# Mutational analysis of a nanobody designed against a NIPSNAP domain-containing protein

Target, a NIPSNAP domain-containing protein: MITIHLRYTIDPEQLDVFEDYARRWMGLVERFGGEHHGYFLPEESDNDEAFALFTFPSLAEYERYRRAAESDDDCAAAYRLARDTGCIRRYERRFQRPLFPRSSASRRSLAGAEADRGQLD

Starting nanobody, numbered sequentially rather than by an antibody scheme: EVQLVESGGGLVQAGGSLRLSCAASGSTRTADEQRWYRQAPGKQRELVASITSDGSTDYVDSVKGRFTISRDNAENTLYLQMNSLKPEDTAVYYCWDEYSGYYESFYWGQGTQVTVSS

In silico complex, binder last:
Amino acid sequence: MITIHLRYTIDPEQLDVFEDYARRWMGLVERFGGEHHGYFLPEESDNDEAFALFTFPSLAEYERYRRAAESDDDCAAAYRLARDTGCIRRYERRFQRPLFPRSSASRRSLAGAEADRGQLD
Amino acid sequence: EVQLVESGGGLVQAGGSLRLSCAASGSTRTADEQRWYRQAPGKQRELVASITSDGSTDYVDSVKGRFTISRDNAENTLYLQMNSLKPEDTAVYYCWDEYSGYYESFYWGQGTQVTVSS
């Protein structure tokens, strides 16, 4: 399991444009086999910072998603939306190992733990 | 944090020249790709020129032969030399830096106005 942690600096006058961008990507990530954990928008503190988290089974699966997204029309449209409006001033991506809270319904299998360790270059 | 600051914009007559600069601060290495974009009022932001870390350049057809993208890695500064300027080149010009690999990020500058009078 690999979690992608996105940090954005946004134009606070274009929060509605950024929300459209975010809604598109929540659907697109899941279409390509990721699990999206949501976008977290400005509320009470800085008015220009947002975060997003999504998870893939491995870095290899994430890289397959990245290649598929390069030729997808909906992904291209989302990229153009952000580029043309300038709603995103800065964008940073980090790769992290997830540590999820335990629940009775979603305890991860031992097979999934093996997949998390099987990263290939 | 990487910050990009454009400079060198201004008012110039048609046929004139300007040199735009984009100074990067807060980076520990050269960006993997750098671009100049421009946006005229009411229009989409369009790519003007790009340069990769290996020095490969590309240009939109409307500026080929008139504009030159370059960089100074020692000064961490991107340039756009604009010659034979036309009124159609009037726009806000933005620099854009991308860092690829283990961490991926991109950064926009705030923009510099270029106005070409006829």

All structures and changes in binding reported here come from computation, not experiment.

## Round 1: p.Phe106Tyr

The mutation adds a hydroxyl to Phe106 in the binder's CDR3 loop, which packs against target Ile88 and Tyr91 and pairs with the Tyr91 backbone. The variant comes out behind the starting design in the prediction, so that design remains the incumbent. No reliable pose emerges, but a polar group may be unwelcome beside hydrophobic Ile88.

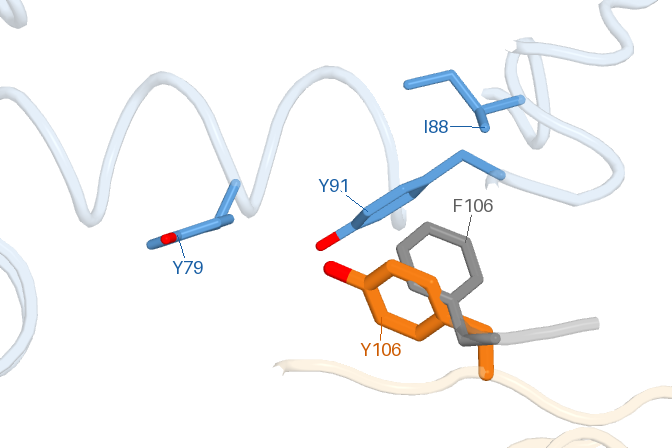
Close-up of p.Phe106Tyr, with the old side chain in gray, the new one in orange, and target Tyr79, Ile88 and Tyr91 in blue. Each close-up shows one of several predicted models, with close polar atoms joined by dashes; the discussion ignores those that don't recur across predictions.

## Round 2: p.Tyr107Gly

Binder Tyr107, also in CDR3, lies against target Arg90 and hydrogen-bonds to Glu92. The calculation disfavors glycine here. The variant's placement is uncertain, although glycine leaves no side chain to engage either residue and may loosen the backbone.

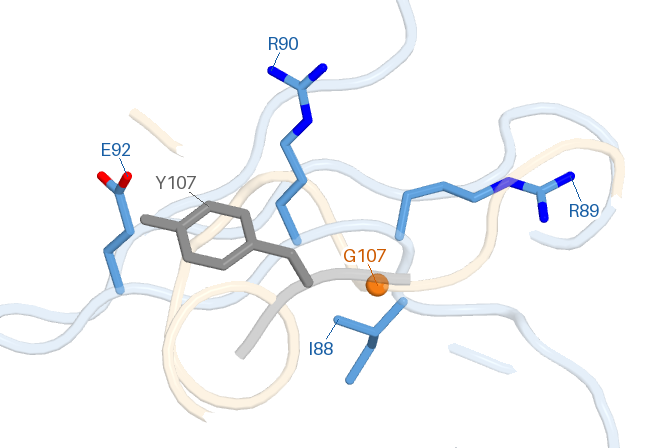
The p.Tyr107Gly variant overlaid on the incumbent's pose, with target Ile88, Arg89, Arg90 and Glu92.

## Round 3: p.Tyr102Trp

This mutation enlarges the ring of CDR3 residue Tyr102, which only grazes target Phe95. It is predicted to be damaging. The larger indole may fit poorly, but there is no dependable model of the complex to confirm this.

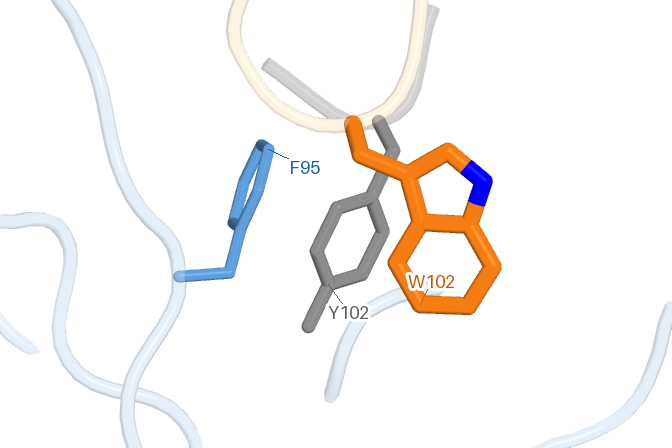
The p.Tyr102Trp variant overlaid on the incumbent's pose, with target Phe95.

## Round 4: p.Phe106Gly

Glycine removes the binder ring that rests on target Ile88 and Tyr91. The result is inferior by the score, and the binding mode is unresolved. Backbone pairing remains chemically possible, so lost hydrophobic packing and added flexibility are plausible causes.

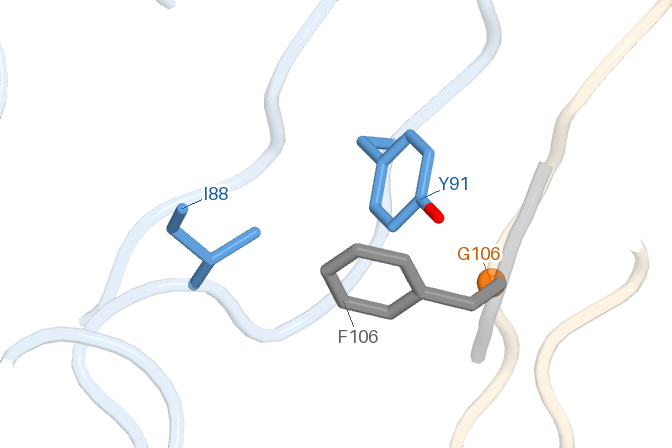
Close-up of p.Phe106Gly with target Ile88 and Tyr91.

## Round 5: p.Ser105Asn

Binder Ser105, in CDR3, sits against Glu92 on a target strand. With asparagine in its place, the design comes out behind in the prediction. Its contacts cannot be assigned with confidence, though the bulkier amide may suit this spot less well than a compact hydroxyl.

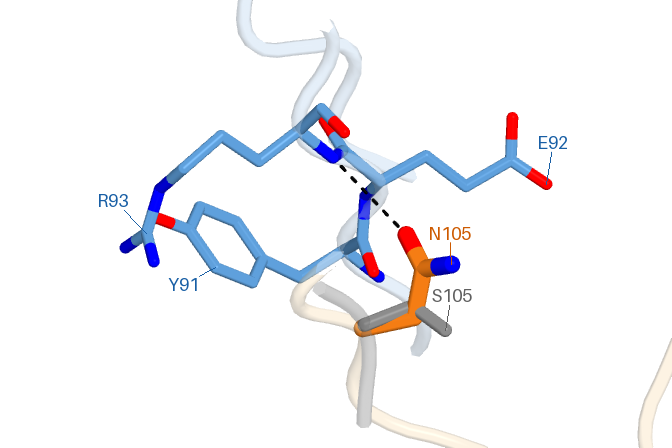
Close-up of p.Ser105Asn with target Tyr91, Glu92 and Arg93.

## Round 6: p.Phe106Arg

A long, cationic side chain replaces the binder's aromatic contact with target Ile88 and Tyr91. The mutation is disfavored by the calculation and yields no trustworthy pose. Arginine probably matches this hydrophobic patch poorly, and it brings positive charge to an already arginine-rich surface.

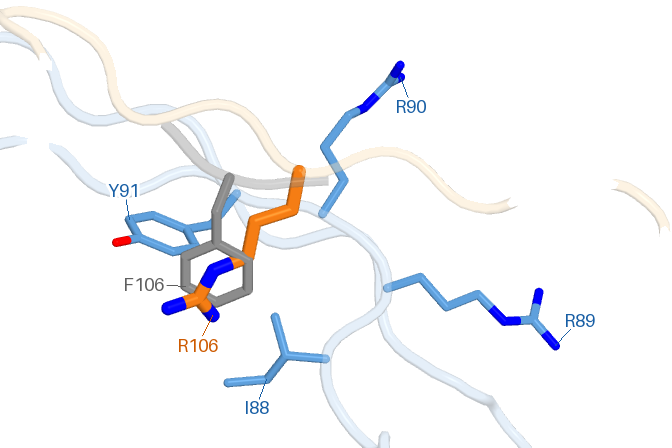
Close-up of p.Phe106Arg with target Ile88, Arg89, Arg90 and Tyr91.

## Round 7: p.Glu104Leu

Binder Glu104, in CDR3, forms salt bridges with target Arg66 and Arg93, packs against Arg93 and pairs with its backbone. Leucine is predicted to be damaging. The pose is uncertain, but leucine may give up the charge attraction without supplying enough packing in return.

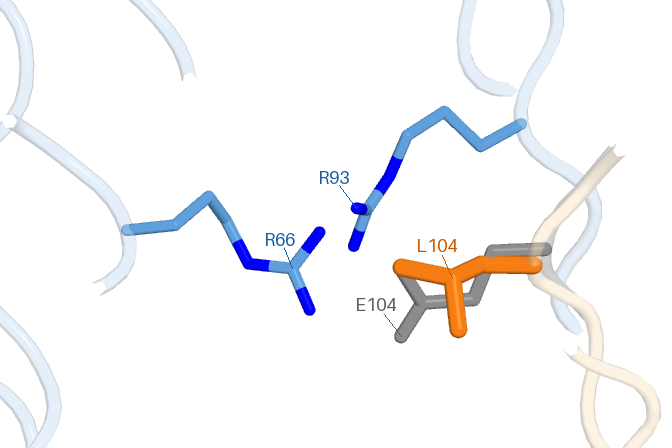
The p.Glu104Leu variant overlaid on the incumbent's pose, with target Arg66 and Arg93.

## Round 8: p.Glu104Arg

This mutation reverses the charge of the binder residue that bridges to target Arg66 and Arg93. By the score, the variant is inferior. Repulsion among the arginines is a reasonable inference, although no convincing complex is obtained.

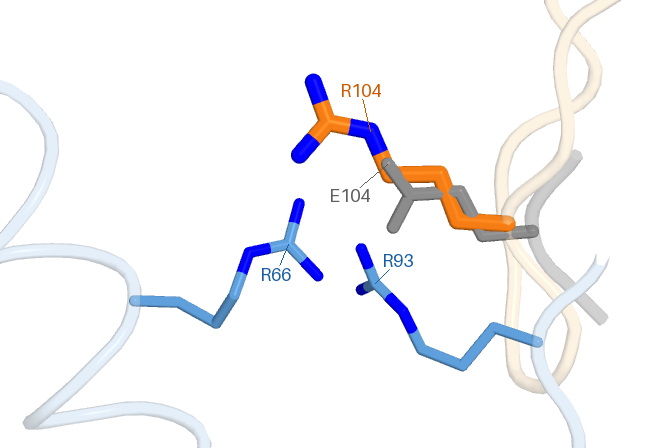
The p.Glu104Arg variant overlaid on the incumbent's pose, with target Arg66 and Arg93.

## Round 9: p.Ser105Gly

Glycine strips away the small binder side chain that touches target Glu92. The prediction puts the variant behind the incumbent and leaves its position unsettled. Loss of that contact, or extra freedom between the backbone-paired binder residues 104 and 106, could be responsible.

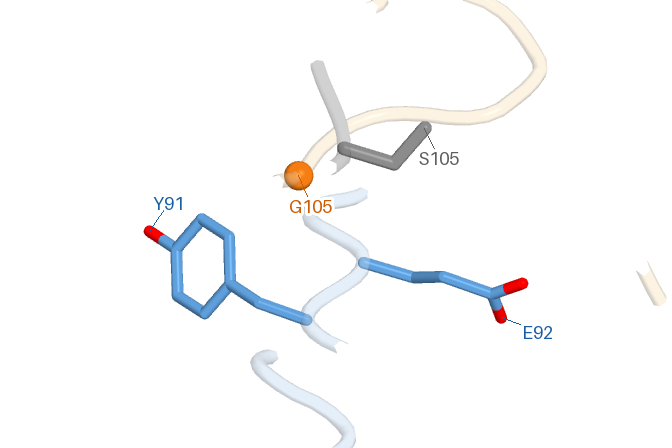
The p.Ser105Gly variant overlaid on the incumbent's pose, with target Tyr91 and Glu92.

## Round 10: p.Glu104Ser

A short, neutral serine replaces the binder glutamate that engages target Arg66 and Arg93. The calculation disfavors it, and the docking is again unreliable. Serine presumably offers neither the charge to attract these arginines nor the bulk to pack against them.

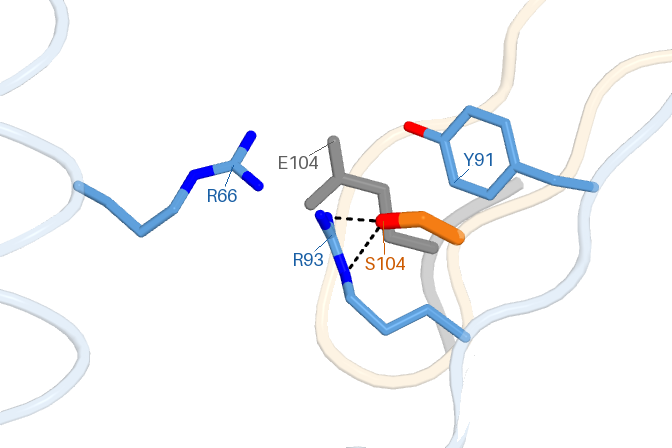
Close-up of p.Glu104Ser with target Arg66, Tyr91 and Arg93.

## Round 11: p.Tyr107Gln

Glutamine replaces the binder tyrosine that packs on target Arg90 and hydrogen-bonds to Glu92. The variant comes out far ahead in the prediction and becomes the incumbent.

Gln107 gives up the Glu92 bond but both packs against and hydrogen-bonds to Arg90. Elsewhere, backbone-mediated hydrogen bonds appear between binder framework Arg45 and target Arg83, and between binder Gly101 and target Arg93. Unlike glycine, the slender amide side chain can engage Arg90, and it may let the whole loop seat better than tyrosine does.

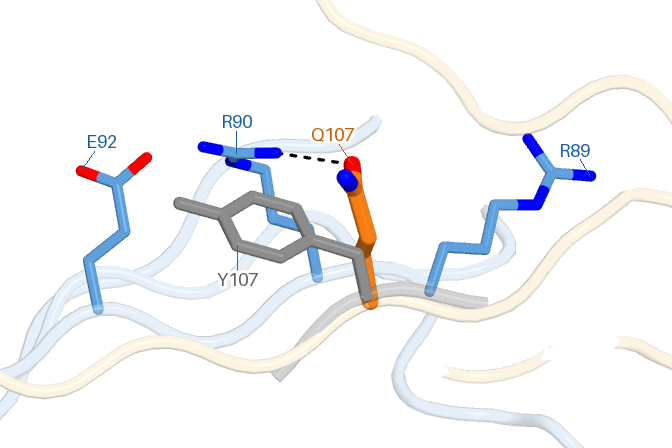
Close-up of p.Tyr107Gln with target Arg89, Arg90 and Glu92.

## Round 12: p.Tyr103His

Binder Tyr103, in CDR3, lies against target Arg94. Histidine is predicted to be advantageous, and it joins Gln107 in the new incumbent. His103 keeps the packing and adds a hydrogen bond to Arg94. The likely benefit is a compact ring that combines a flat contact surface with well-placed nitrogens.

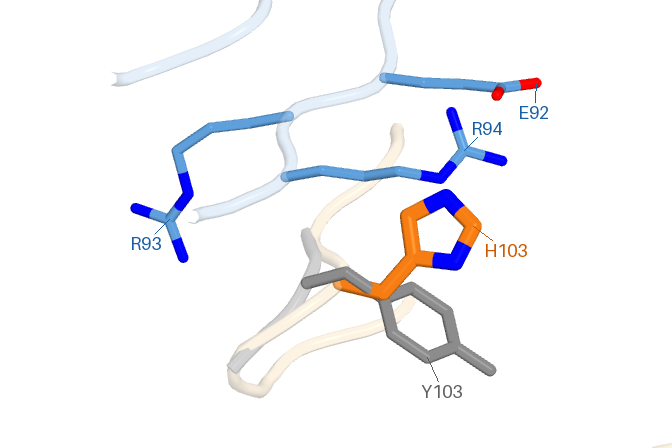
Close-up of p.Tyr103His with target Glu92, Arg93 and Arg94.

## Round 13: p.His103Gln

Glutamine replaces the binder imidazole that packs against and hydrogen-bonds to target Arg94. The calculation strongly disfavors the mutation, and His103 is retained. Gln103 still touches Arg94, but the hydrogen bond is gone. Polarity alone seems insufficient, perhaps because a flexible amide does not reproduce the ring's geometry.

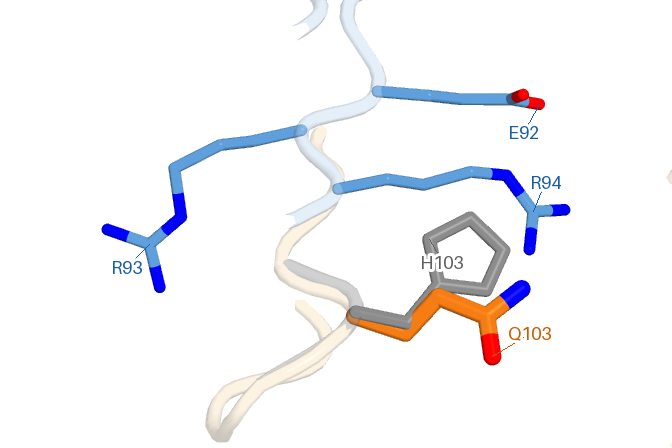
Close-up of p.His103Gln with target Glu92, Arg93 and Arg94.

## Round 14: p.Ser105Ala

Alanine removes only the hydroxyl from binder Ser105, which contacts target Glu92. The design is inferior by the score. Ala105 packs against the same residue, so the contacts do not explain the difference. Together with the asparagine and glycine results, this suggests a preference for a side chain that is both small and polar.

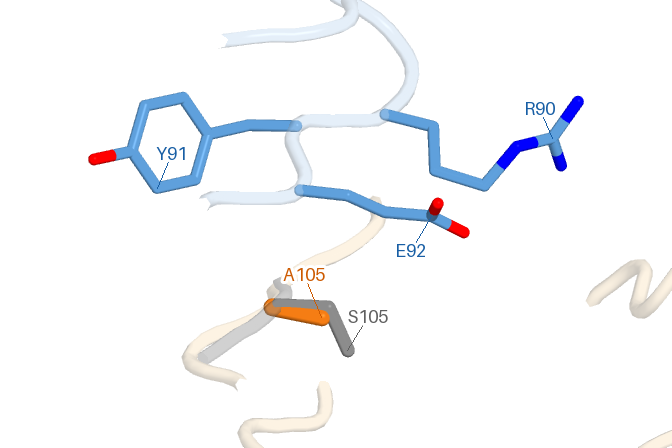
Close-up of p.Ser105Ala with target Arg90, Tyr91 and Glu92.

## Round 15: p.Tyr102Leu

In the incumbent, binder Tyr102 packs against target Phe95. Its replacement by leucine comes out behind in the prediction. Leu102 also reaches Phe95, leaving no obvious lost contact. Since tryptophan was disfavored too, the size and flat shape of tyrosine may matter more than hydrophobicity alone.

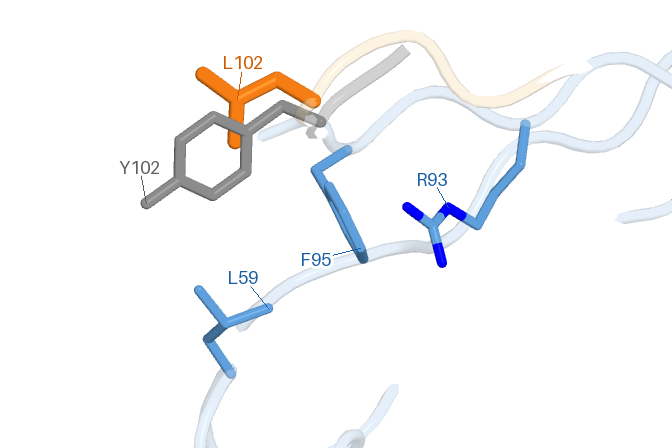
Close-up of p.Tyr102Leu with target Leu59, Arg93 and Phe95.

## Round 16: p.Gly101Ala

This mutation adds a methyl group to CDR3 residue Gly101, whose backbone hydrogen-bonds to target Arg93. It is predicted to be highly damaging. Ala101 makes no persistent contact with the target. The loop may need a backbone conformation readily available only to glycine in order to reach Arg93.

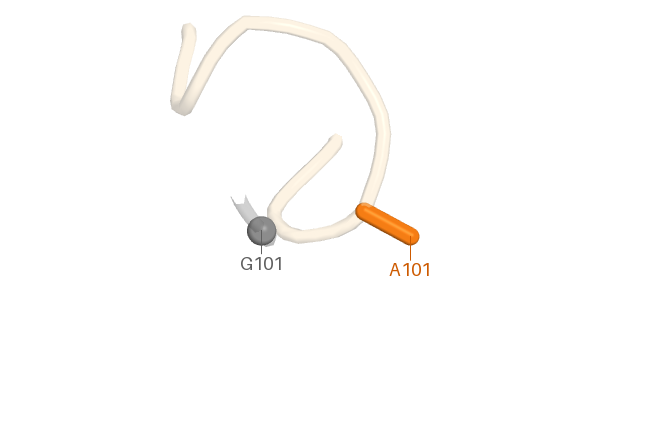
Close-up of p.Gly101Ala, with no target residue near enough to be drawn.

## Round 17: p.Gly101Pro

Proline constrains the binder backbone where Gly101 bonds to target Arg93. The variant falls far behind in the prediction. Pro101 has no stable target contact. Binder Trp108 gains packing on target Arg89, but binder Arg45 and His103 lose theirs on Arg83 and Arg94, respectively. These scattered changes suggest that a rigid residue here shifts the wider interface.

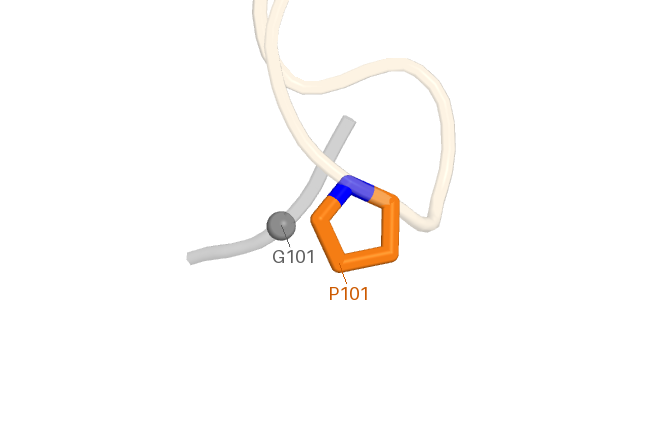
Close-up of p.Gly101Pro, with no target residue near enough to be drawn.

## Round 18: p.Glu104Tyr

In the incumbent, binder Glu104 forms salt bridges with target Arg66 and Arg93, packs on Tyr91 and Arg93, and pairs with the Arg93 backbone. Tyrosine is favored by the calculation and is carried forward.

Tyr104 loses the salt bridges while preserving the packing and backbone pairing. A broad aromatic face against Tyr91 and Arg93 may more than repay the lost charge, which leucine, arginine and serine apparently could not do. Those mutations were made in the starting design, however, so the comparison is indirect.

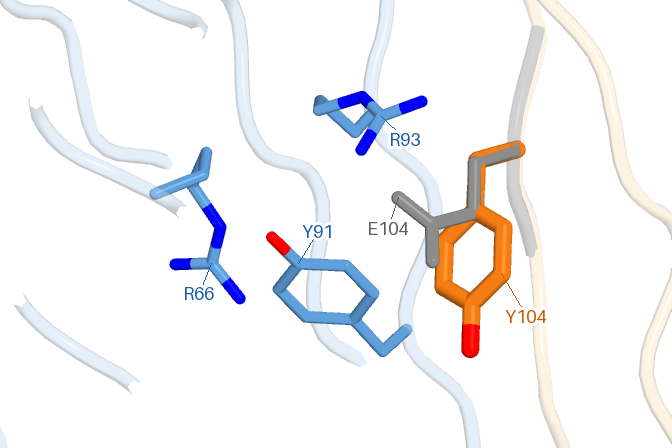
Close-up of p.Glu104Tyr with target Arg66, Tyr91 and Arg93.

## Final design

The best design overall carries p.Tyr103His/p.Glu104Tyr/p.Tyr107Gln. It comes out far ahead of the starting nanobody in the prediction, and its interface is modelled with confidence.

Final sequence: EVQLVESGGGLVQAGGSLRLSCAASGSTRTADEQRWYRQAPGKQRELVASITSDGSTDYVDSVKGRFTISRDNAENTLYLQMNSLKPEDTAVYYCWDEYSGYHYSFQWGQGTQVTVSS

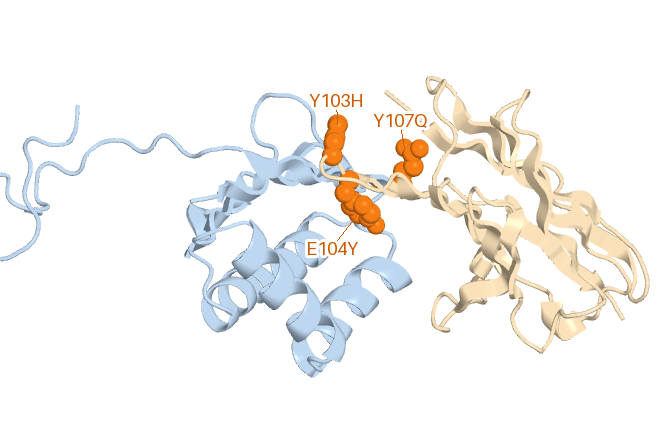
The whole final complex, with the target in pale blue, the binder in pale orange and the side chains that differ from the start as orange spheres.

## What the predictions favor against this target

The modelled interface centers on the target strand from Arg89 to Phe95. Binder residues 104, 106 and 108 pair with the backbones of target Arg93, Tyr91 and Arg89, respectively. Binder framework residues Gln39, Gln44, Arg45 and Trp108, none of which was varied, cover the helical Arg83 and Asp84.

Along the strand, the predictions favor neutral side chains that pack against the target's arginines or also hydrogen-bond to them. These are glutamine at binder position 107 for Arg90, histidine at 103 for Arg94 (and Glu92 in the final model), and tyrosine at 104 for Arg93 and Tyr91. They also favor keeping Phe106 against target Ile88 and Tyr91, Tyr102 against Leu59 and Phe95, the small, polar Ser105 beside Glu92, and Gly101 for its backbone bond to Arg93.

The largest predicted penalties come from alanine or proline at 101 and glutamine at 103. The calculations also argue against arginine at 104 or 106, glycine at 105 through 107, leucine or serine at 104, and even modest changes at 102, 105 and 106. Despite the target's many arginines, a salt bridge at 104 appears dispensable when an aromatic ring takes its place.